The target is a DUF177 domain-containing protein from Lentisphaerota.

Target sequence: MIKIFTSRITYDGIIVEGEEPSEIFELDNERGLIAASPLKYKLKITPINGGYLATGSAEAIFELICDKCLAHFKERVKNSDICHLYENYHASELDLTEDIREDILILLPHRFMCSESCKGICFKCGTNLNIKQCSCHDTEKPDSVWNELNNLKI

Starting minibinder sequence: QSMFSILKKIEKLLKELIEKSDSSKISAIEKFIKEYEELKKDLKEIMKNPGHGFSKKLFEKRMKKLEKKIEIALLQ

Predicted structure:
């Protein structure tokens, strides 16, 4: 939980820095997210007219499953431009947990690729082509079937 | 509210910020432009071939967070 008593926030503001256990991310392995490091954060919270402004950075490391070859790999995610306005805020605690969690999760890539050059899995035998060459590739000529169809005049 | 309508509002707010700002906000504007261009690029790729990492909910939140950051900058 990333919470702060508002009584600690002076006119000049306060810096809050720490780590939260990876449970903060509420991960679901069904999305290809296997594990996460702790969420590291450094935030400055300043009073503004009727509320608070939170700015700063956070980061974590995620273990992901590649969309193409299904290998496990690690991805570092860092948000250096955190900015949240809490208007008309009168509670005794400011709870930043959901917003900081989302600031990291929104930067996860939409496709999980272990590398830009990932070769994926062989369609015929399921071999991870980044690790091992299989014999199935040697027989495919991309245009040979297409050329045969073009020569058939019906 | 569609993702395209959110993106259009971000563009409008960004144009307004550029028009109303002096040199003190140039760095922030450059960051917002970069973030906006990355959103457009990613949306195009998602429409073509989304992967396991795609969440419509999270992508919409990413767009909304940029919208709010520009709105905050307009208030200053």
């Amino acid at each position: 939980m990333i919470k702060i008593f508002t009584s600690r926030i002076t006119y000049d503001g306060i810096i809050v820095e720490g780590e939260e256990p990876s449970e903060i991310f509420e991960l679901d392995n069904e999305r290809g997210l296997i594990a996460a490091s702790p969420l590291k954060y450094k935030l400055k919270i300043t009073p503004i007219n009727g509320g608070y402004l939170a700015t700063g950075s956070a980061e974590a490391i995620f273990e992901l499953i590649c969309d193409k070859c299904l290998a496990h790999f690690k991805e570092r995610v860092k948000n250096s431009d955190i900015c949240h306005l809490y208007e008309n805020y009168h509670a005794s605690e400011l709870d930043l947990t959901e917003d900081i969690r989302e600031d990291i999760l929104i930067l996860l890539p939409h496709r999980f690729m272990c590398s830009e050059s990932c070769k994926g899995i062989c369609f015929k035998c399921g071999t991870n082509l980044n690790i091992k060459q299989c014999s199935c590739h040697d027989t495919e000529k991309p245009d040979s079937v297409w050329n045969e169809l073009n020569n058939l005049k019906i | 509210q569609s993702m395209f309508s959110i993106l259009k509002k971000i563009e409008k707010l960004l144009k307004e910020l550029i028009e109303k700002s002096d040199s003190s906000k140039i760095s922030a504007i450059e960051k917002f432009i970069k973030e906006y261009e990355e959103l457009k690029k990613d949306l195009k790729e998602i429409m073509k071939n989304p992967g396991h990492g795609f969440s419509k909910k999270l992508f919409e939140k990413r767009m909304k967070k940029l919208e709010k950051k520009i709105e905050i900058a307009l208030l200053q």

Every structure and outcome here is a computed prediction, and none has been measured.

What happens when the binder takes E to L at position 45 and K to N at position 69?

The result is a large predicted loss, so the starting design remains the running best. Binder E45, in helix 2, hydrogen-bonds to target H110, while binder K69, in helix 3, rests on target C83. A leucine side chain cannot make that bond, but this design has no reliable modelled placement to confirm the cause.

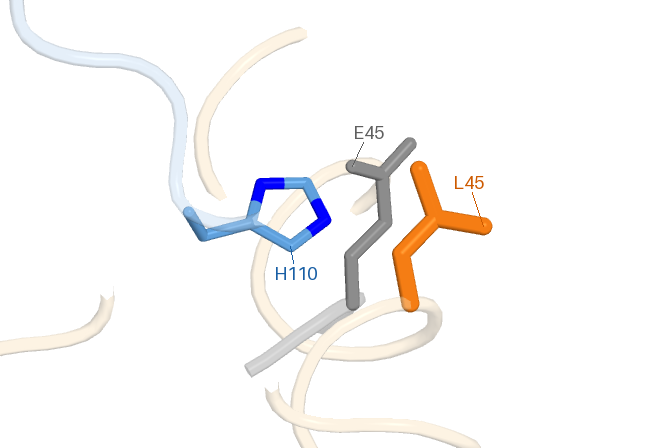
E to L at position 45 is shown beside target H110, with the old side chain gray, the new one orange and the target blue. Dashes in these pictures mark polar contacts in a single prediction; the description keeps to bonds found in a majority of the models.

What about D to K at position 42 with K to F at position 65?

A large loss is predicted. Binder D42, in helix 2, touches target H110, and binder K65, in helix 3, forms salt bridges with target E102 and D103. One mutation reverses a charge and the other removes one, though the resulting contacts are uncertain.

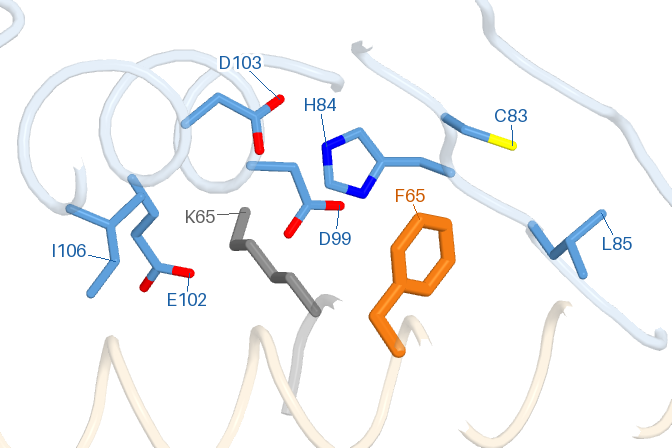
K to F at position 65 appears with target D99, E102, D103 and I106.

How do I to F at position 46 and S to G at position 55 fare?

They bring a predicted loss, with no dependable bound structure. Binder I46 lies against target H110, while binder S55 only grazes target R31. The ring may crowd the histidine, or glycine may loosen helix 3.

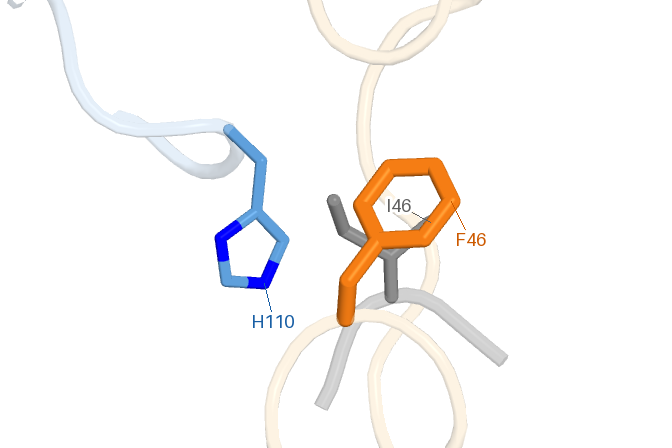
I to F at position 46 is drawn with target H110.

What follows from P to K at position 50 and F to G at position 54?

This design suffers a large predicted loss and cannot be placed reliably. Binder loop residue P50 skims target R111, and binder F54 leans on target H110 and shares a backbone hydrogen bond with it. Removing proline and adding glycine could make the approach to helix 3 too flexible.

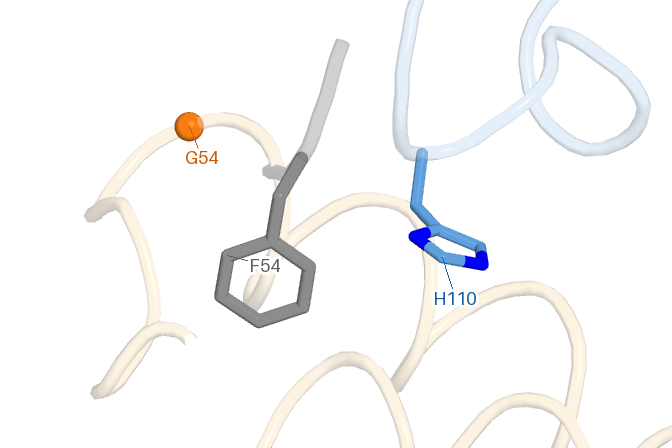
F to G at position 54 is overlaid on the earlier pose near target H110.

How does E to H at position 45 combine with Q to D at position 76?

The pair gives a large predicted loss. Binder Q76, at the chain's end, has no lasting target contact, so suspicion falls on the bond from binder E45 to target H110. With the new arrangement unresolved, however, either mutation could be responsible.

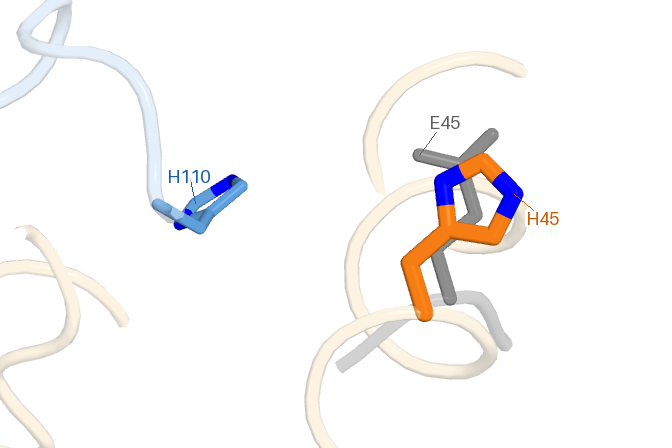
E to H at position 45 is shown with target H110.

What comes of K to R at both positions 31 and 68?

A predicted gain makes this the running best, and both mutations carry forward. In helix 2, binder R31 keeps the salt bridge to target D81. In helix 3, binder R68 pairs with target E87, where lysine had no steady partner. Binder K69 also gains a bridge to target D81. Arginine's longer reach and broad charged tip may suit these acids.

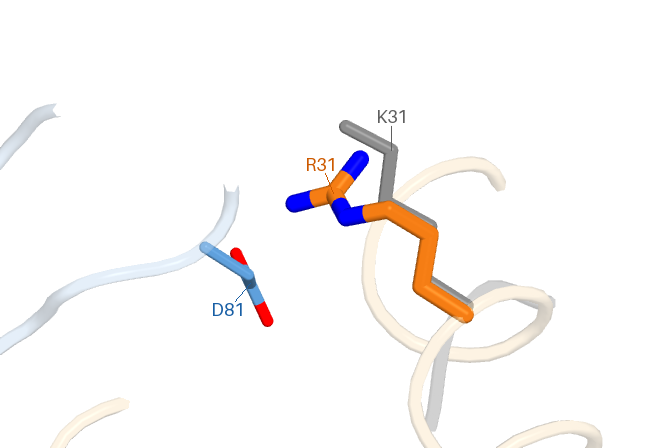
K to R at position 31 appears beside target D81.

What is the effect of S to E at position 5 and F to W at position 54?

The prediction is a loss. Binder position 5, in helix 1, has no steady target contact either way. Binder W54 settles against target L108 and F112, but hydrogen bonds disappear between binder E45 and target H110 and between the binder's H52 backbone and target D67. The larger ring may disturb its neighbours.

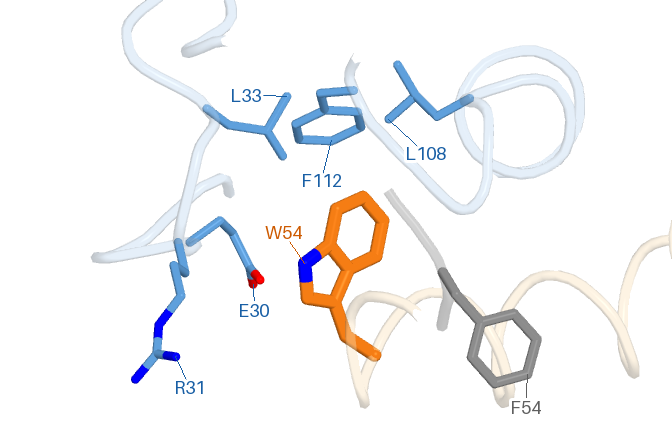
F to W at position 54 is shown with target L108 and F112, the old binder overlaid on the new pose.

And D to S at position 42 with E to G at position 45?

Here the predicted loss is large. Both original binder residues press against target H110, whereas their shorter replacements hardly reach it, and the hydrogen bond from position 45 vanishes. Helix 2 probably loses some of its hold, and glycine may also destabilize it.

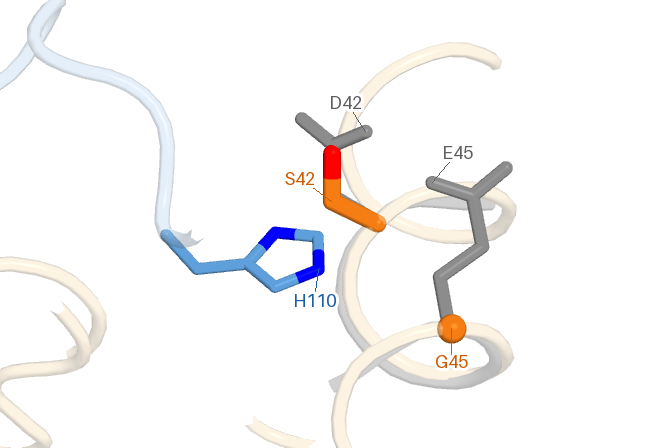
E to G at position 45 and D to S at position 42 appear with target H110.

Where do E to D at position 45 and R to S at position 62 lead?

They lead to a large predicted loss. Both shorten binder side chains that meet the target, E45 at target H110 and helix 3's R62 at target I106. Lost reach is plausible, but the new geometry is too uncertain to tell.

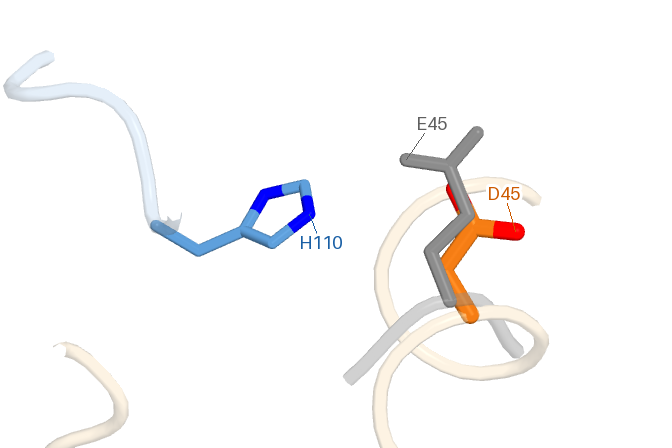
E to D at position 45 is laid onto the earlier pose beside target H110.

What if F to W at position 54 accompanies S to R at position 55?

A large predicted loss results, without a trustworthy bound model. Two bulkier side chains now adjoin where the binder's backbone bonds to target H110 in the running best, so crowding is one possibility.

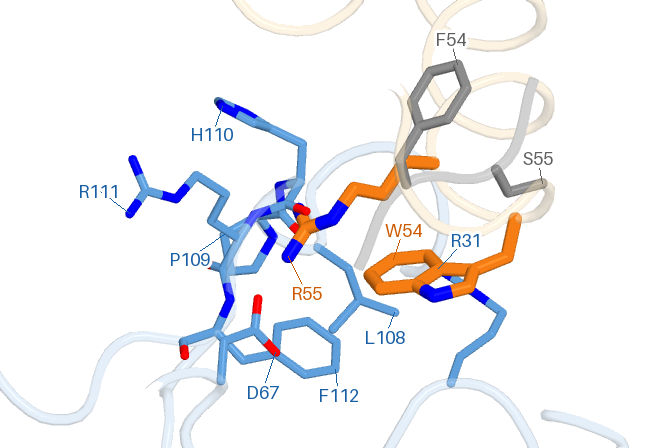
F to W at position 54 and S to R at position 55 are overlaid on the earlier pose near target D67, H110 and F112.

How does the design respond to E to D at position 45 and S to R at position 55?

Predicted binding is essentially unchanged, and neither mutation is kept. The binder shifts, and its D45 pairs with target R111 in place of the old bond to target H110. Unlike serine, binder R55 forms a salt bridge with target D67, hydrogen-bonds to the target's H110 backbone and lies against target H110 and F112. Binder H52 lets go of target D67, which may offset these additions.

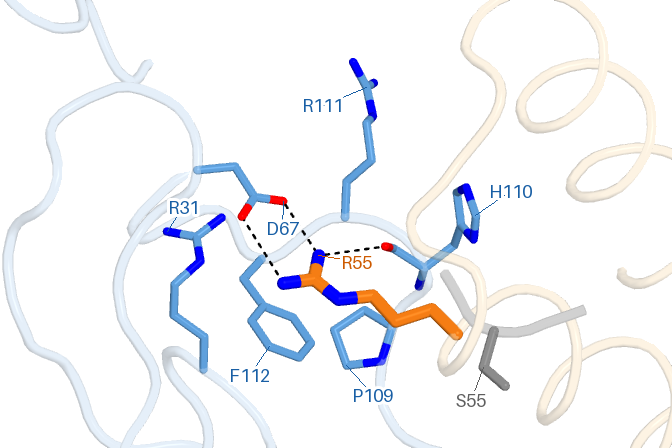
S to R at position 55 is drawn with target D67, H110 and F112.

What does S to R at position 55 do alongside K to N at position 65?

Together they yield a predicted gain and enter the running best. The binder shifts, with its R55 again engaging target D67, H110 and F112. Binder N65 gives up lysine's salt bridges but touches target I106. Binder E45 trades its bond to target H110 for packing and a salt bridge with target R111, and binder F54 meets target E30. This network seems to outweigh the hydrogen bonds lost between binder H52 and target D67.

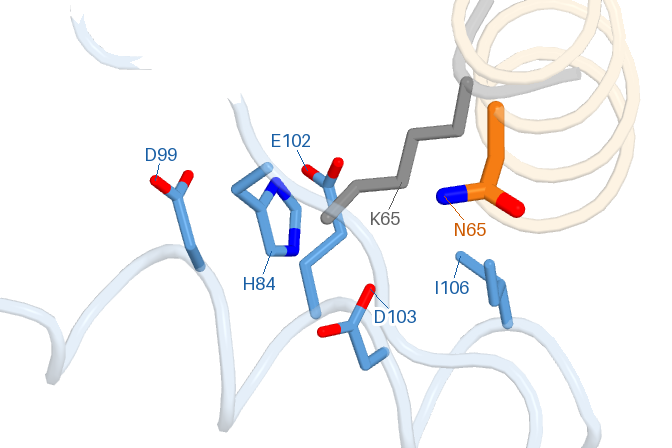
K to N at position 65 appears among target E102, D103 and I106.

How do E to D at position 45 and F to W at position 54 perform?

They produce a large predicted loss. Binder D45 retains the bridge to target R111, while position 54 keeps target L33 and exchanges target E30 for R31 and F112. The binder moves, and its I72 leaves target H84. Tryptophan has now accompanied losses in three pairings, suggesting a poor fit, though it is never tested alone.

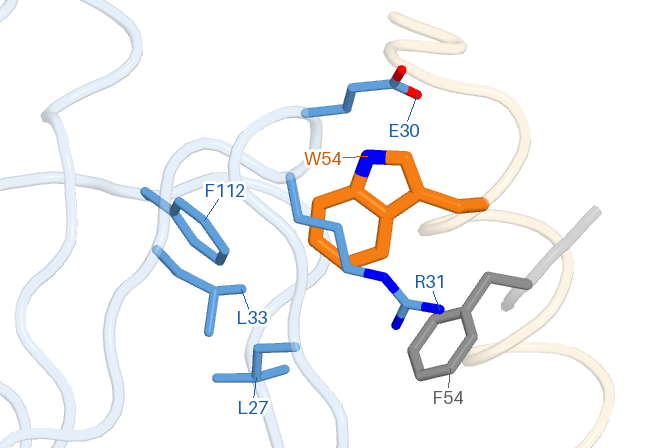
F to W at position 54 is shown among target E30, R31, L33 and F112.

What happens with R to A at position 55 and R to K at position 68?

This design shows a predicted loss. Binder A55 still touches target H110 but loses arginine's backbone bond there, along with its links to target D67 and F112. Binder R68 only brushes target H84 in the running best, so position 55 is the likelier cause.

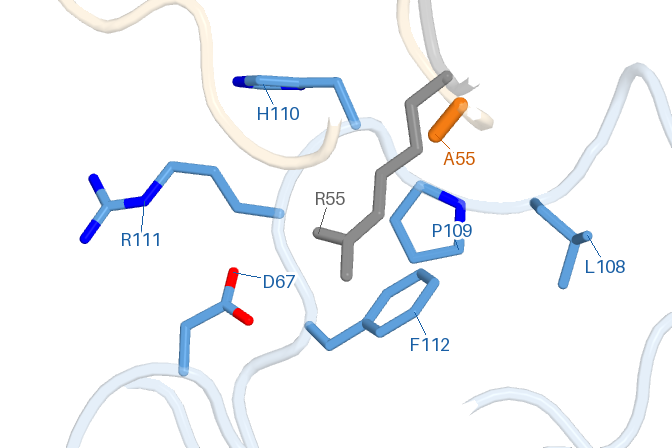
R to A at position 55 is drawn near target D67, H110 and F112.

What about L to F at position 58 with R to L at position 68?

The outcome is a large predicted loss, and the binder's placement becomes unclear. Binder L58, in helix 3, makes a hydrophobic contact with target L105 that may not accommodate a ring. Removing the charge at binder position 68 could also matter.

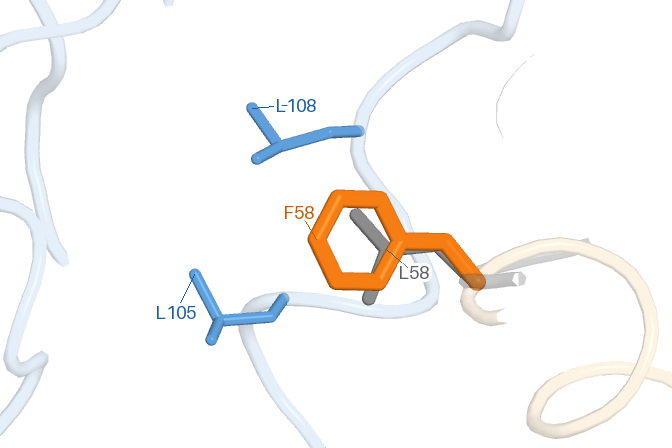
L to F at position 58 is overlaid on the earlier pose with target L105 and L108.

How does E to K at position 45 fare with R to A at position 55?

A loss is predicted. Both new binder residues touch target H110, but the salt bridges to target R111 and D67 are gone. Binder H52 regains a hydrogen bond to target D67, apparently without making up for them.

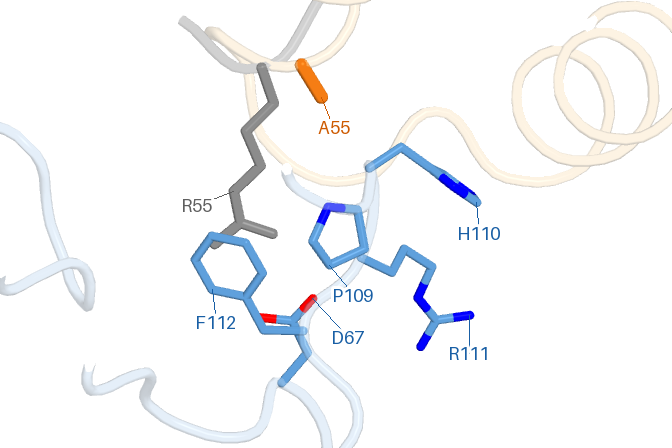
R to A at position 55 appears with target D67, H110, R111 and F112.

What results from K to H at position 61 and R to M at position 62?

These helix 3 mutations bring a large predicted loss. Binder K61 forms a salt bridge with target E102, and binder R62 rests on target I106. Less positive charge beside an acidic target helix may be the problem, though no reliable structure shows it.

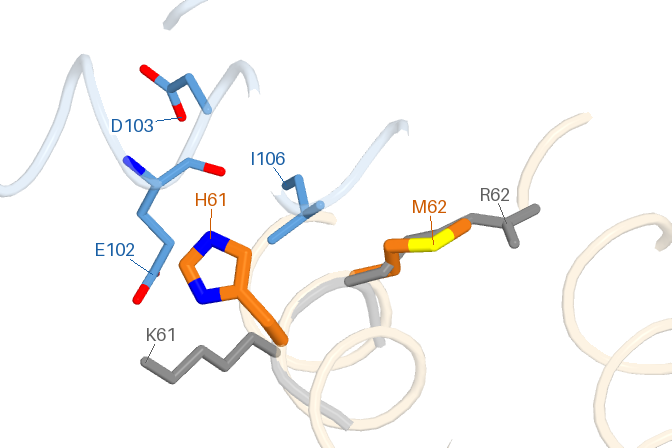
K to H at position 61 and R to M at position 62 are laid onto the earlier pose near target E102, D103 and I106.

What do E to Q at position 35 and Q to L at position 76 do?

They deliver a predicted gain, and both are kept. In helix 2, binder E35 holds a negative charge close to target D81, whereas neutral Q35 hydrogen-bonds to it. Binder L76 gives the previously unengaged chain end a hydrophobic contact with target I48 and L53. Relieved repulsion and added packing may both contribute, as may a new hydrogen bond from binder N65 to target D103.

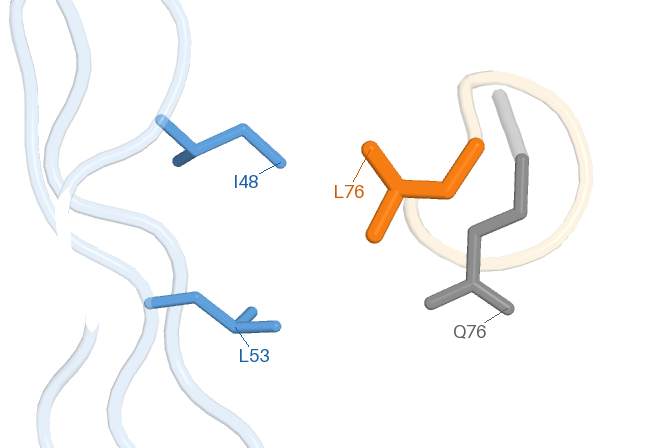
Q to L at position 76 is shown with target I48 and L53.

This design is the overall best, a large predicted gain over the start, and carries the new binder residues R31, Q35, R55, N65, R68 and L76.

Its sequence: QSMFSILKKIEKLLKELIEKSDSSKISAIERFIKQYEELKKDLKEIMKNPGHGFRKKLFEKRMKNLERKIEIALLL

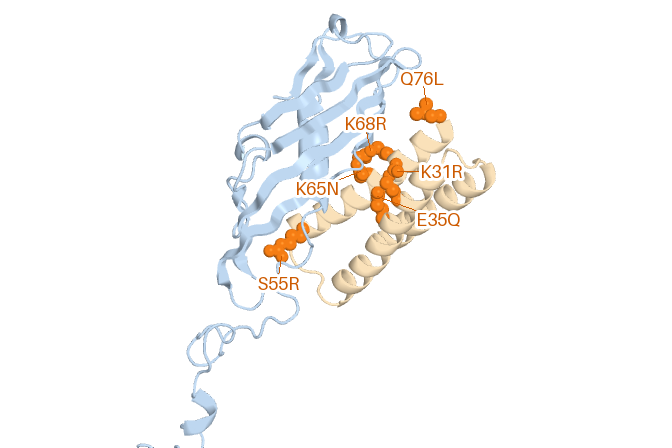
The whole final complex shows the target in pale blue and the binder in pale orange, with side chains that differ from the start as orange spheres.

For this target, the predictions favor complementary charges. Binder R31 and K69 pair with target D81, helped by a neutral hydrogen-bonding residue at binder position 35. Binder K61 and R68 pair with target E102. Arginine at binder position 55 spans target D67, H110 and F112, while an acid at binder position 45 meets target R111.

They also favor close packing along helix 3 and its tail: binder F54 on target E30 and L33, binder L58 on target L105, binder R62 and N65 on target I106, binder I72 on target C83 to L85, and binder L76 on target I48 and L53.

Because the mutations come in pairs, the cautions are inferences. The predictions disfavor removing the acid at binder position 45, placing tryptophan or glycine at 54, shrinking 55 to alanine or glycine, enlarging 58, stripping positive charge from 61 and 62, and setting an acid beside target D81.